# Designing a minibinder against a Devosia carrier domain

The surface covered by the binder was a largely helical patch on a carrier domain-containing protein from an unclassified Devosia, where nonpolar side chains lay among small polar and acidic ones. Every structure and outcome below was computed, and none was measured in an experiment.

Target sequence: MTEAEARRLIVEALHQTARSFNNPVVSARLQAPDGDLELGELELDSLDLVEWSVEIEKRSGAALDTADLAAATRLSDVVKTVMAKAG

Starting binder, 63 residues: PSEEEREEAQAEFYELLLRAARFRPGRPDIPERLLKFFRKEFPEYVTEEELEEIRREAEEAVR

Predicted starting complex, target first:
Amino acid sequence: MTEAEARRLIVEALHQTARSFNNPVVSARLQAPDGDLELGELELDSLDLVEWSVEIEKRSGAALDTADLAAATRLSDVVKTVMAKAG
Amino acid sequence: PSEEEREEAQAEFYELLLRAARFRPGRPDIPERLLKFFRKEFPEYVTEEELEEIRREAEEAVR
Repeated sequence: MTEAEARRLIVEALHQTARSFNNPVVSARLQAPDGDLELGELELDSLDLVEWSVEIEKRSGAALDTADLAAATRLSDVVKTVMAKAG
Repeated sequence: PSEEEREEAQAEFYELLLRAARFRPGRPDIPERLLKFFRKEFPEYVTEEELEEIRREAEEAVR
């Protein structure tokens, strides 16, 4: 899969966690096709991370561990990890 | 971590497992993944026995 395809499905998966992103900087970066951000800006708790990882797996087939998301610093790190694991 | 920090973390583990049980019925994969994550990332905050009891208590609270 391409980087753009991976990013799109990761952001789509994030919106399925029912987390609302009211920060306009965060919202704008998520909407931009190549936007990046530090994952700490999303303020996700452990349940959000679990749900996000499950949704990424469903959409990509990548066997993503929730700890992989917790260890990631930026959205672009998640994109690279999913591309590597989805083969 | 202090005993107080352990108690605060375990209360959060309970709350998250309770939310999963309450709002994600029919998804046993969600609490299983939460437990795996807590064991991996917070081993100093909870023993295996404590974590299983927290899960059990949260699931009982929903039934």

At the start, the binder's first helix and following loop supplied Arg19 and Arg24, which formed salt bridges with target Asp45 and Glu51. Its second helix laid Ile30, Arg33, Leu34, Phe37 and Lys40 across the target's helices. Replacements were always made in the binder, and each candidate was built on and compared with the running best.

## Candidate 1

Lys36Tyr/Phe37Gln was predicted to weaken binding greatly, and the binder could not be placed reliably. Lys36 had only grazed target Asp65, whereas Phe37 had rested against target Ser46, Thr66, Ala67 and Ala70. A polar amide in that seat was the likelier cause.

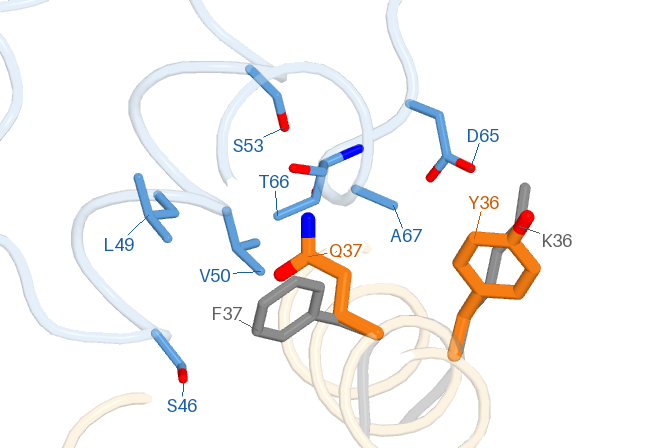
Phe37Gln and Lys36Tyr overlaid on the earlier pose near target Ser46, Asp65 and Thr66, with old side chains gray, new ones orange and target residues blue. The close-ups each come from a single predicted structure, whose polar contacts are dashed; a bond that most other predictions lack is treated as absent in the text.

## Candidate 2

With Leu16Asp/Ile30Leu, predicted affinity fell sharply and no dependable pose emerged. Leu16 had lain at the edge of target Asp45, so an aspartate there may have been repelled. Reshaping Ile30, which had touched target Val50, could also have contributed.

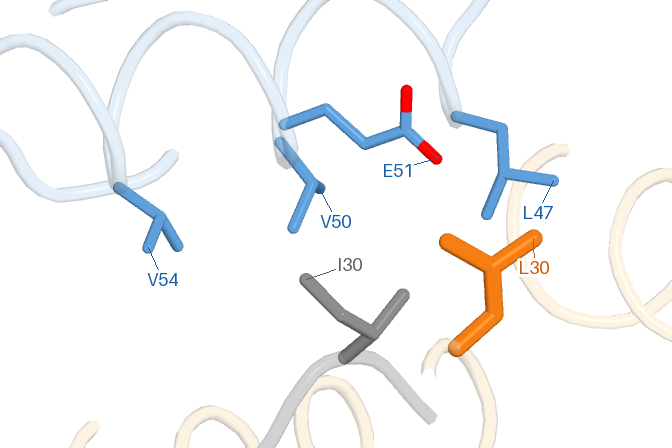
Ile30Leu beside target Leu47, Val50 and Val54.

## Candidate 3

Tyr14Arg/Arg24His/Phe37Leu left predicted binding essentially unchanged, and the starting design remained the running best. Position 14 had no lasting contact with the target. His24 replaced the salt bridge to target Glu51 with a hydrogen bond and close packing. Leu37 kept most of phenylalanine's partners, while binder Glu41 reached target Ala70, suggesting that an aromatic ring was dispensable.

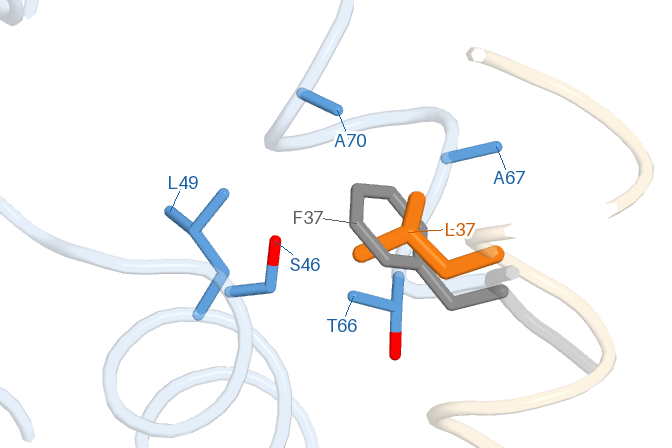
Phe37Leu among target Ser46, Thr66, Ala67 and Ala70.

## Candidate 4

Arg33Val/Lys40Trp greatly reduced predicted binding, leaving the pose uncertain. Arg33 had hydrogen-bonded to target Ser53 and the Leu64 backbone and paired with Glu57, while Lys40 had paired with target Asp65. Neither new side chain could form those salt bridges, and valine could donate no side-chain hydrogen bond.

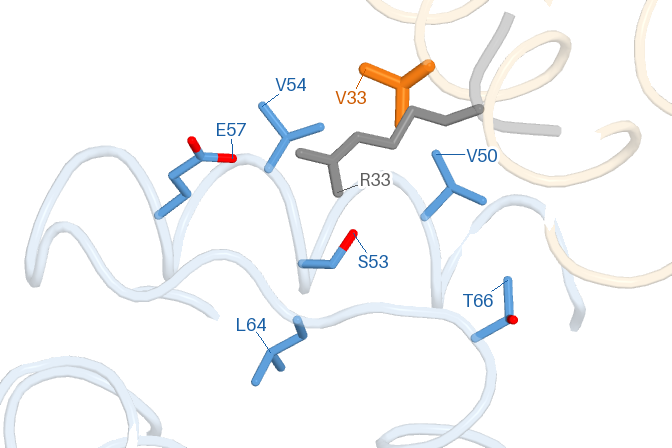
Arg33Val near target Ser53, Glu57 and Leu64.

## Candidate 5

The modelled interface improved with Phe23Arg/Glu41Gln, which became the running best. Phe23 had made no persistent contact, but Arg23 formed salt bridges with target Asp48 and Glu51, and binder Ala20 settled against target Leu47. Gln41 only brushed the target, though it removed a negative charge. Better charge matching with this acidic surface probably explained the gain.

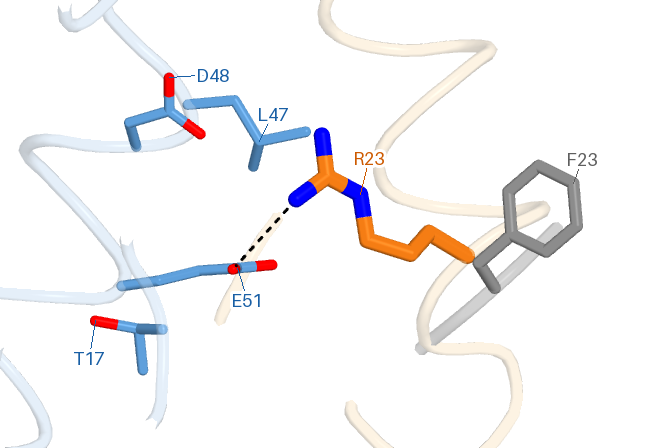
Phe23Arg facing target Asp48 and Glu51.

## Candidate 6

Leu16Trp/Ile30Thr/Leu34Ile made predicted affinity drop steeply, with no trustworthy placement. The original residues had touched target Asp45, Glu51 and the Ser46, Leu47 and Val50 cluster, respectively. Added bulk, added polarity or altered branching could each have spoiled the fit.

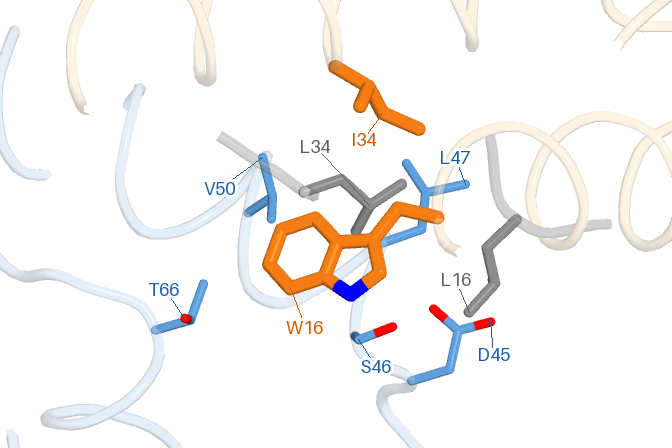
Leu16Trp and Leu34Ile around target Asp45, Ser46, Leu47 and Val50.

## Candidate 7

Ile30Lys/Phe37Val was predicted to weaken binding severely, and the binder's position was unresolved. Valine was perhaps too short to span target Ser46 to Ala70 as Phe37 had. Lysine also brought a charge to position 30, where isoleucine had leaned on target Glu51, but its effect could not be separated.

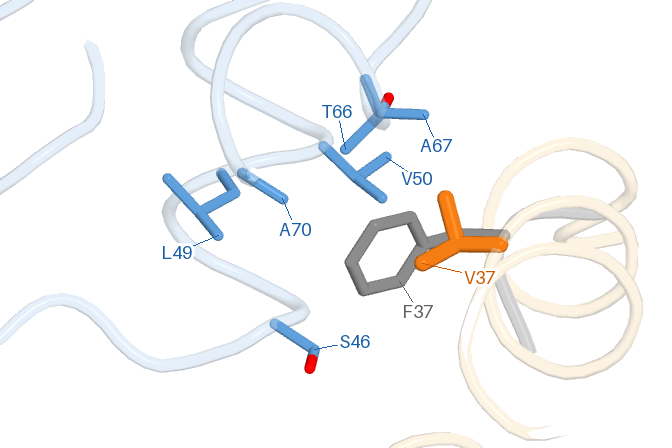
Phe37Val superimposed on the earlier pose, near target Ser46, Thr66 and Ala70.

## Candidate 8

Predicted binding was reduced by Leu16Glu/Arg23Lys/Arg55Phe. Glu16 put a negative charge beside target Asp45, and Lys23 kept the salt bridge to target Glu51 but lost the one to Asp48. Position 55 stayed clear of the target, so the first two replacements were the more plausible causes.

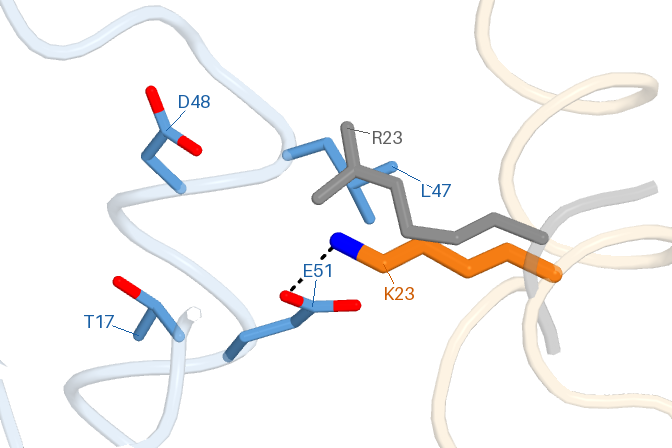
Arg23Lys near target Asp48 and Glu51.

## Candidate 9

Arg24His/Arg33Lys/Lys40Leu was predicted to strengthen binding and was carried forward. His24 hydrogen-bonded to target Glu51. Lys33 gave up the salt bridge to target Glu57 but kept the bonds to Ser53 and the Leu64 backbone. Leu40 traded a salt bridge with target Asp65 for packing against Thr66, Ala67 and Ala70, and binder Phe37 now reached target Leu49 and Leu69. Closer nonpolar packing apparently outweighed the lost ion pairs.

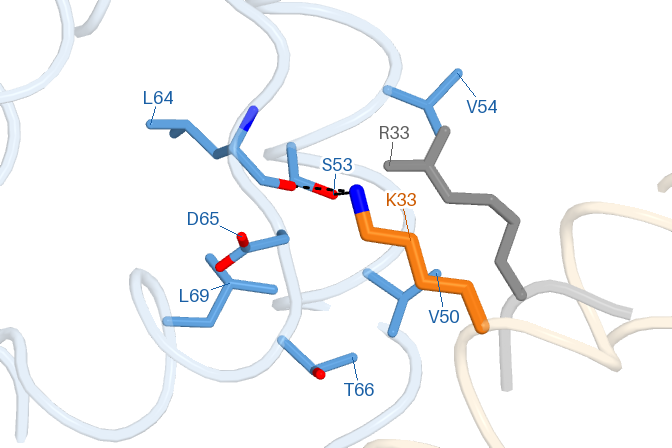
Arg33Lys beside target Val50, Ser53, Leu64 and Asp65.

## Candidate 10

The modelled interface deteriorated markedly with Leu16Val/Arg23Tyr. Val16, like the leucine before it, only skimmed the target, but Tyr23 lost arginine's salt bridge to target Glu51. Binder Lys33 also lost both its hydrogen bonds, suggesting that the disturbance spread to the second helix.

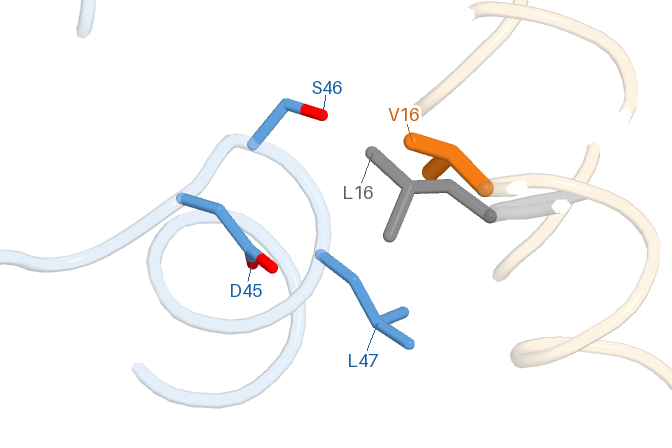
Leu16Val next to target Asp45, Ser46 and Leu47.

## Candidate 11

After Arg19Ala/Arg23Tyr/Lys33Val, predicted affinity fell a long way and no credible complex emerged. The replacements removed the side chains that had paired with target Asp45 and Glu51 and hydrogen-bonded to Ser53 and Leu64. Losing three positive charges against an acidic surface was a likely explanation.

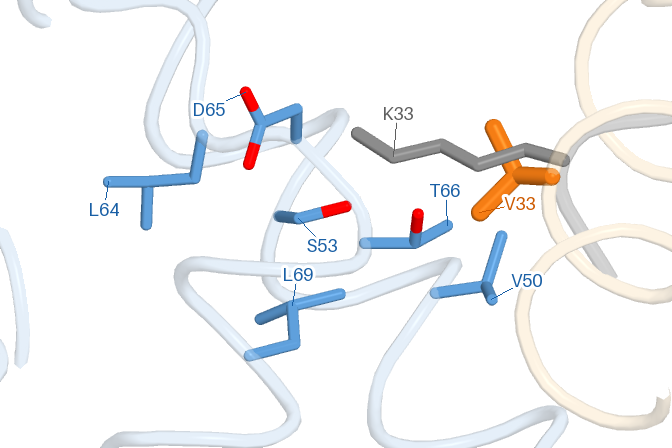
Lys33Val laid onto the earlier pose, near target Ser53, Leu64 and Asp65.

## Candidate 12

Predicted affinity rose with Phe37Leu/Phe38Leu, making this the running best. Leu37 retained contact with target Ser46, Leu49, Leu69 and Ala70 and added Thr66, while Leu38 stayed against Ser46. Binder Gln41 gained a hydrogen bond to that serine, and binder Leu16 closed on target Asp45. The smaller side chains may have seated the helix more snugly, although Phe37Leu had brought no net gain in the company of candidate 3's other replacements.

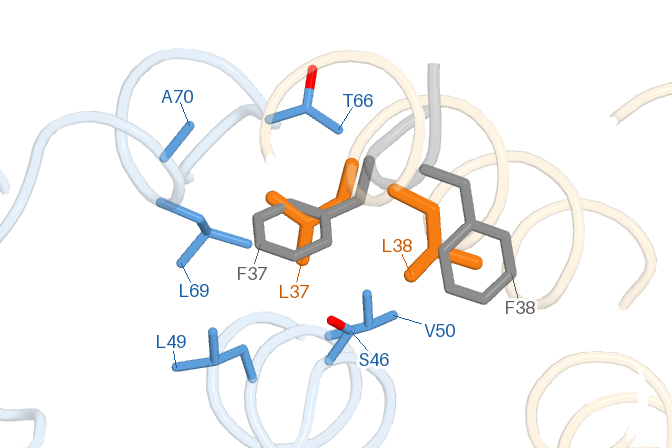
Phe37Leu and Phe38Leu against target Ser46, Leu49, Thr66 and Leu69.

## Candidate 13

Lys33Leu/Leu37Tyr/Phe42His reduced predicted binding substantially. Leu33 still touched target Val50 and Thr66 but could not hydrogen-bond to Ser53 or Leu64. Tyr37 kept leucine's partners, and His42 lost only a faint contact with target Ser46. Binder Gln41 also lost its bond to Ser46, so missing hydrogen bonds offered the clearest explanation.

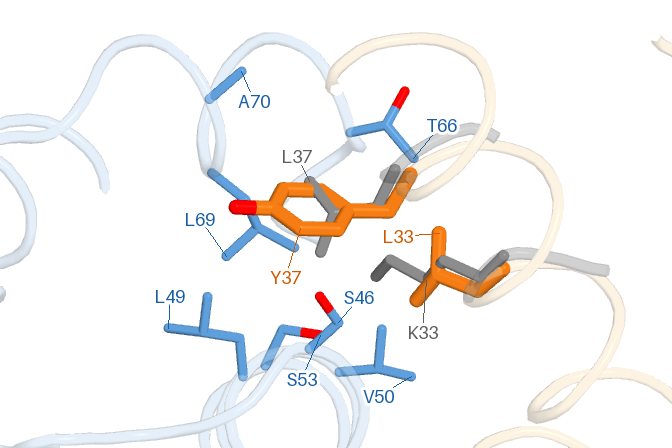
Leu37Tyr and Lys33Leu near target Ser46, Val50, Ser53 and Thr66.

## Candidate 14

Ile30Trp/Leu37Asn was predicted to weaken binding drastically, and no pose could be trusted. Asparagine put a short, polar group where leucine had met target Leu49 and Leu69. Tryptophan may also have crowded target Leu47, Val50 and Val54, which Ile30 had lightly touched.

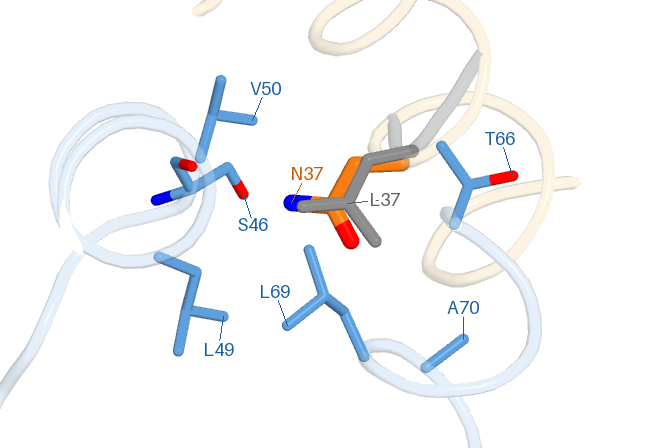
Leu37Asn overlaid on the earlier pose, among target Ser46, Leu49 and Leu69.

## Candidate 15

With Ile30Val/Leu38Phe, predicted affinity fell. Val30 no longer reached target Val54, and Phe38 only grazed target Ser46. Binder Leu16 and Arg23 also lost their packing against target Asp45 and Glu51, consistent with a looser fit along both helices.

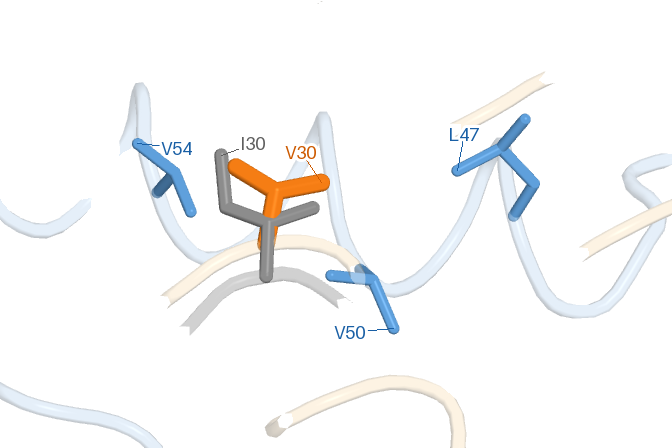
Ile30Val facing target Leu47, Val50 and Val54.

## Candidate 16

Leu37His/Leu40His made the modelled interface deteriorate badly. His37 hydrogen-bonded to target Ser46 and Thr66 but lost Leu49, Leu69 and Ala70, and His40 had no stable contact. Binder Lys33 exchanged its hydrogen bonds for a salt bridge with target Glu57. The new polar contacts apparently could not make up for these losses.

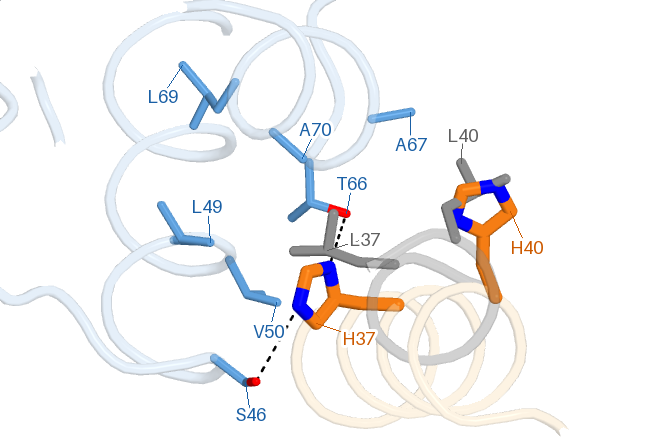
Leu37His and Leu40His near target Ser46, Thr66, Leu69 and Ala70.

## Candidate 17

Predicted binding was much reduced by Leu34Ala/Leu38Ala/Leu40Tyr. Ala34 kept target Leu47 but lost Ser46 and Val50, and Ala38 scarcely reached Ser46. Tyr40 touched target Ala67 and Ala70 but left Thr66. Shortening two leucines probably left the center of the interface underfilled.

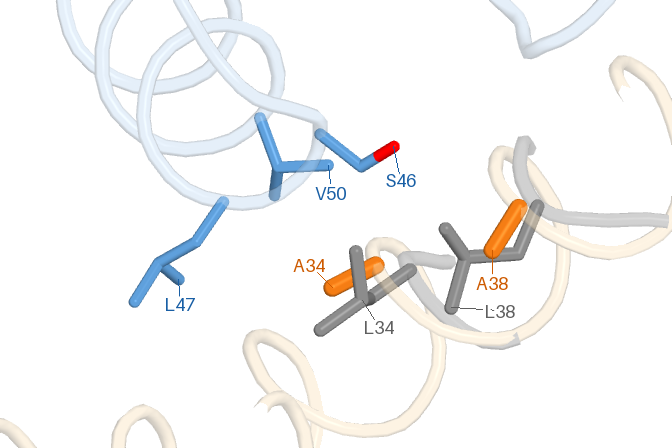
Leu34Ala and Leu38Ala opposite target Ser46, Leu47 and Val50.

## Candidate 18

Leu16Lys/Leu34Arg/Gln41Glu sent predicted affinity far down, with no reliable placement of the binder. Lys16 might have suited target Asp45, but Arg34 introduced a charge where leucine had covered target Leu47 and Val50, a potentially costly burial. Glu41 also restored a negative charge where glutamine had bonded to target Ser46.

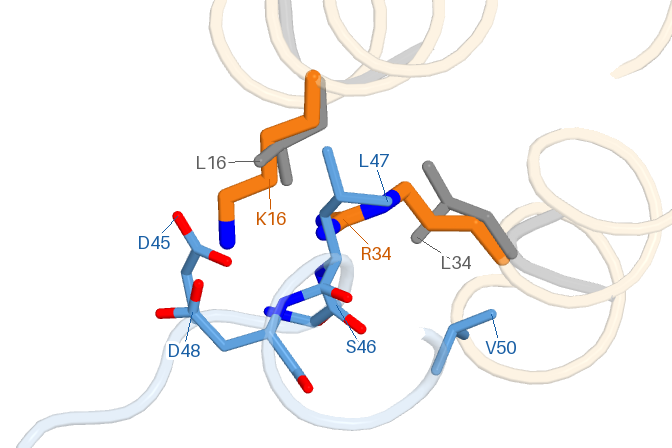
Leu34Arg and Leu16Lys superimposed on the earlier pose, near target Asp45, Leu47 and Val50.

## Candidate 19

Lys33Arg/Leu37Phe was predicted to weaken binding considerably. Arg33 paired with target Glu57 but lacked lysine's hydrogen bonds to Ser53 and Leu64. Phe37 kept leucine's partners, yet binder Gln41 lost its bond to target Ser46. Both residues had been present in the starting design, so their value seemed to depend on their neighbors.

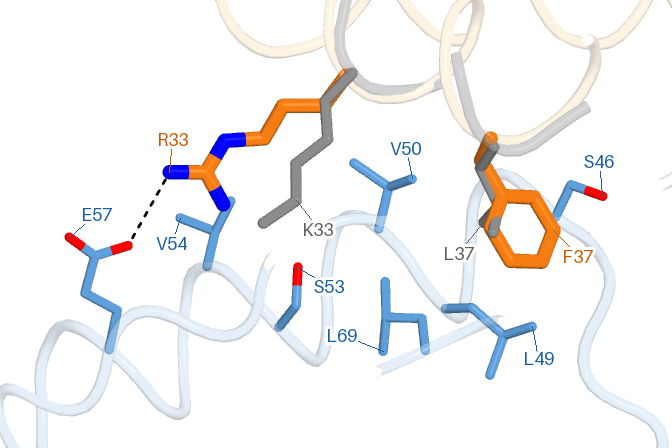
Leu37Phe and Lys33Arg near target Ser46, Ser53, Glu57 and Leu69.

## The final design

Candidate 12 was the best overall, with a confidently modelled interface and predicted binding far better than at the start. It carried Phe23Arg/Arg24His/Arg33Lys/Phe37Leu/Phe38Leu/Lys40Leu/Glu41Gln.

Final sequence: PSEEEREEAQAEFYELLLRAARRHPGRPDIPEKLLKLLRLQFPEYVTEEELEEIRREAEEAVR

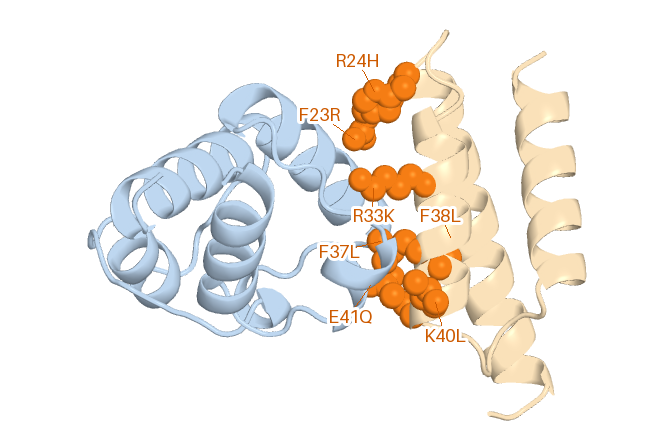
The final complex, with the target pale blue, the binder pale orange and side chains that differed from the start as orange spheres.

## What the target asked of a binder

Because replacements always came in groups, the preferences at single positions were inferences. The predictions favored leucines along the binder's second helix: Leu34 over target Leu47 and Val50, Leu37 against Leu49 and Leu69, Leu38 on Ser46, and Leu40 on Thr66 and Ala70. Beside them, they favored hydrogen-bonding side chains, with Lys33 reaching target Ser53 and the Leu64 backbone and Gln41 reaching Ser46. At the acidic edge, they favored Arg19 for target Asp45 and Arg23 for Glu51, supported by His24, while Leu16 and Ile30 were best left in place.

The predictions disfavored candidates with an acid at binder position 16, an uncharged residue at 23, a nonpolar residue at 33, a shortened or charged side chain at 34, or a small or polar one at 37. Extra salt bridges did not guarantee stronger predicted binding, and the favored arrangement was a snug nonpolar center bordered by well-placed hydrogen bond donors and positive charges.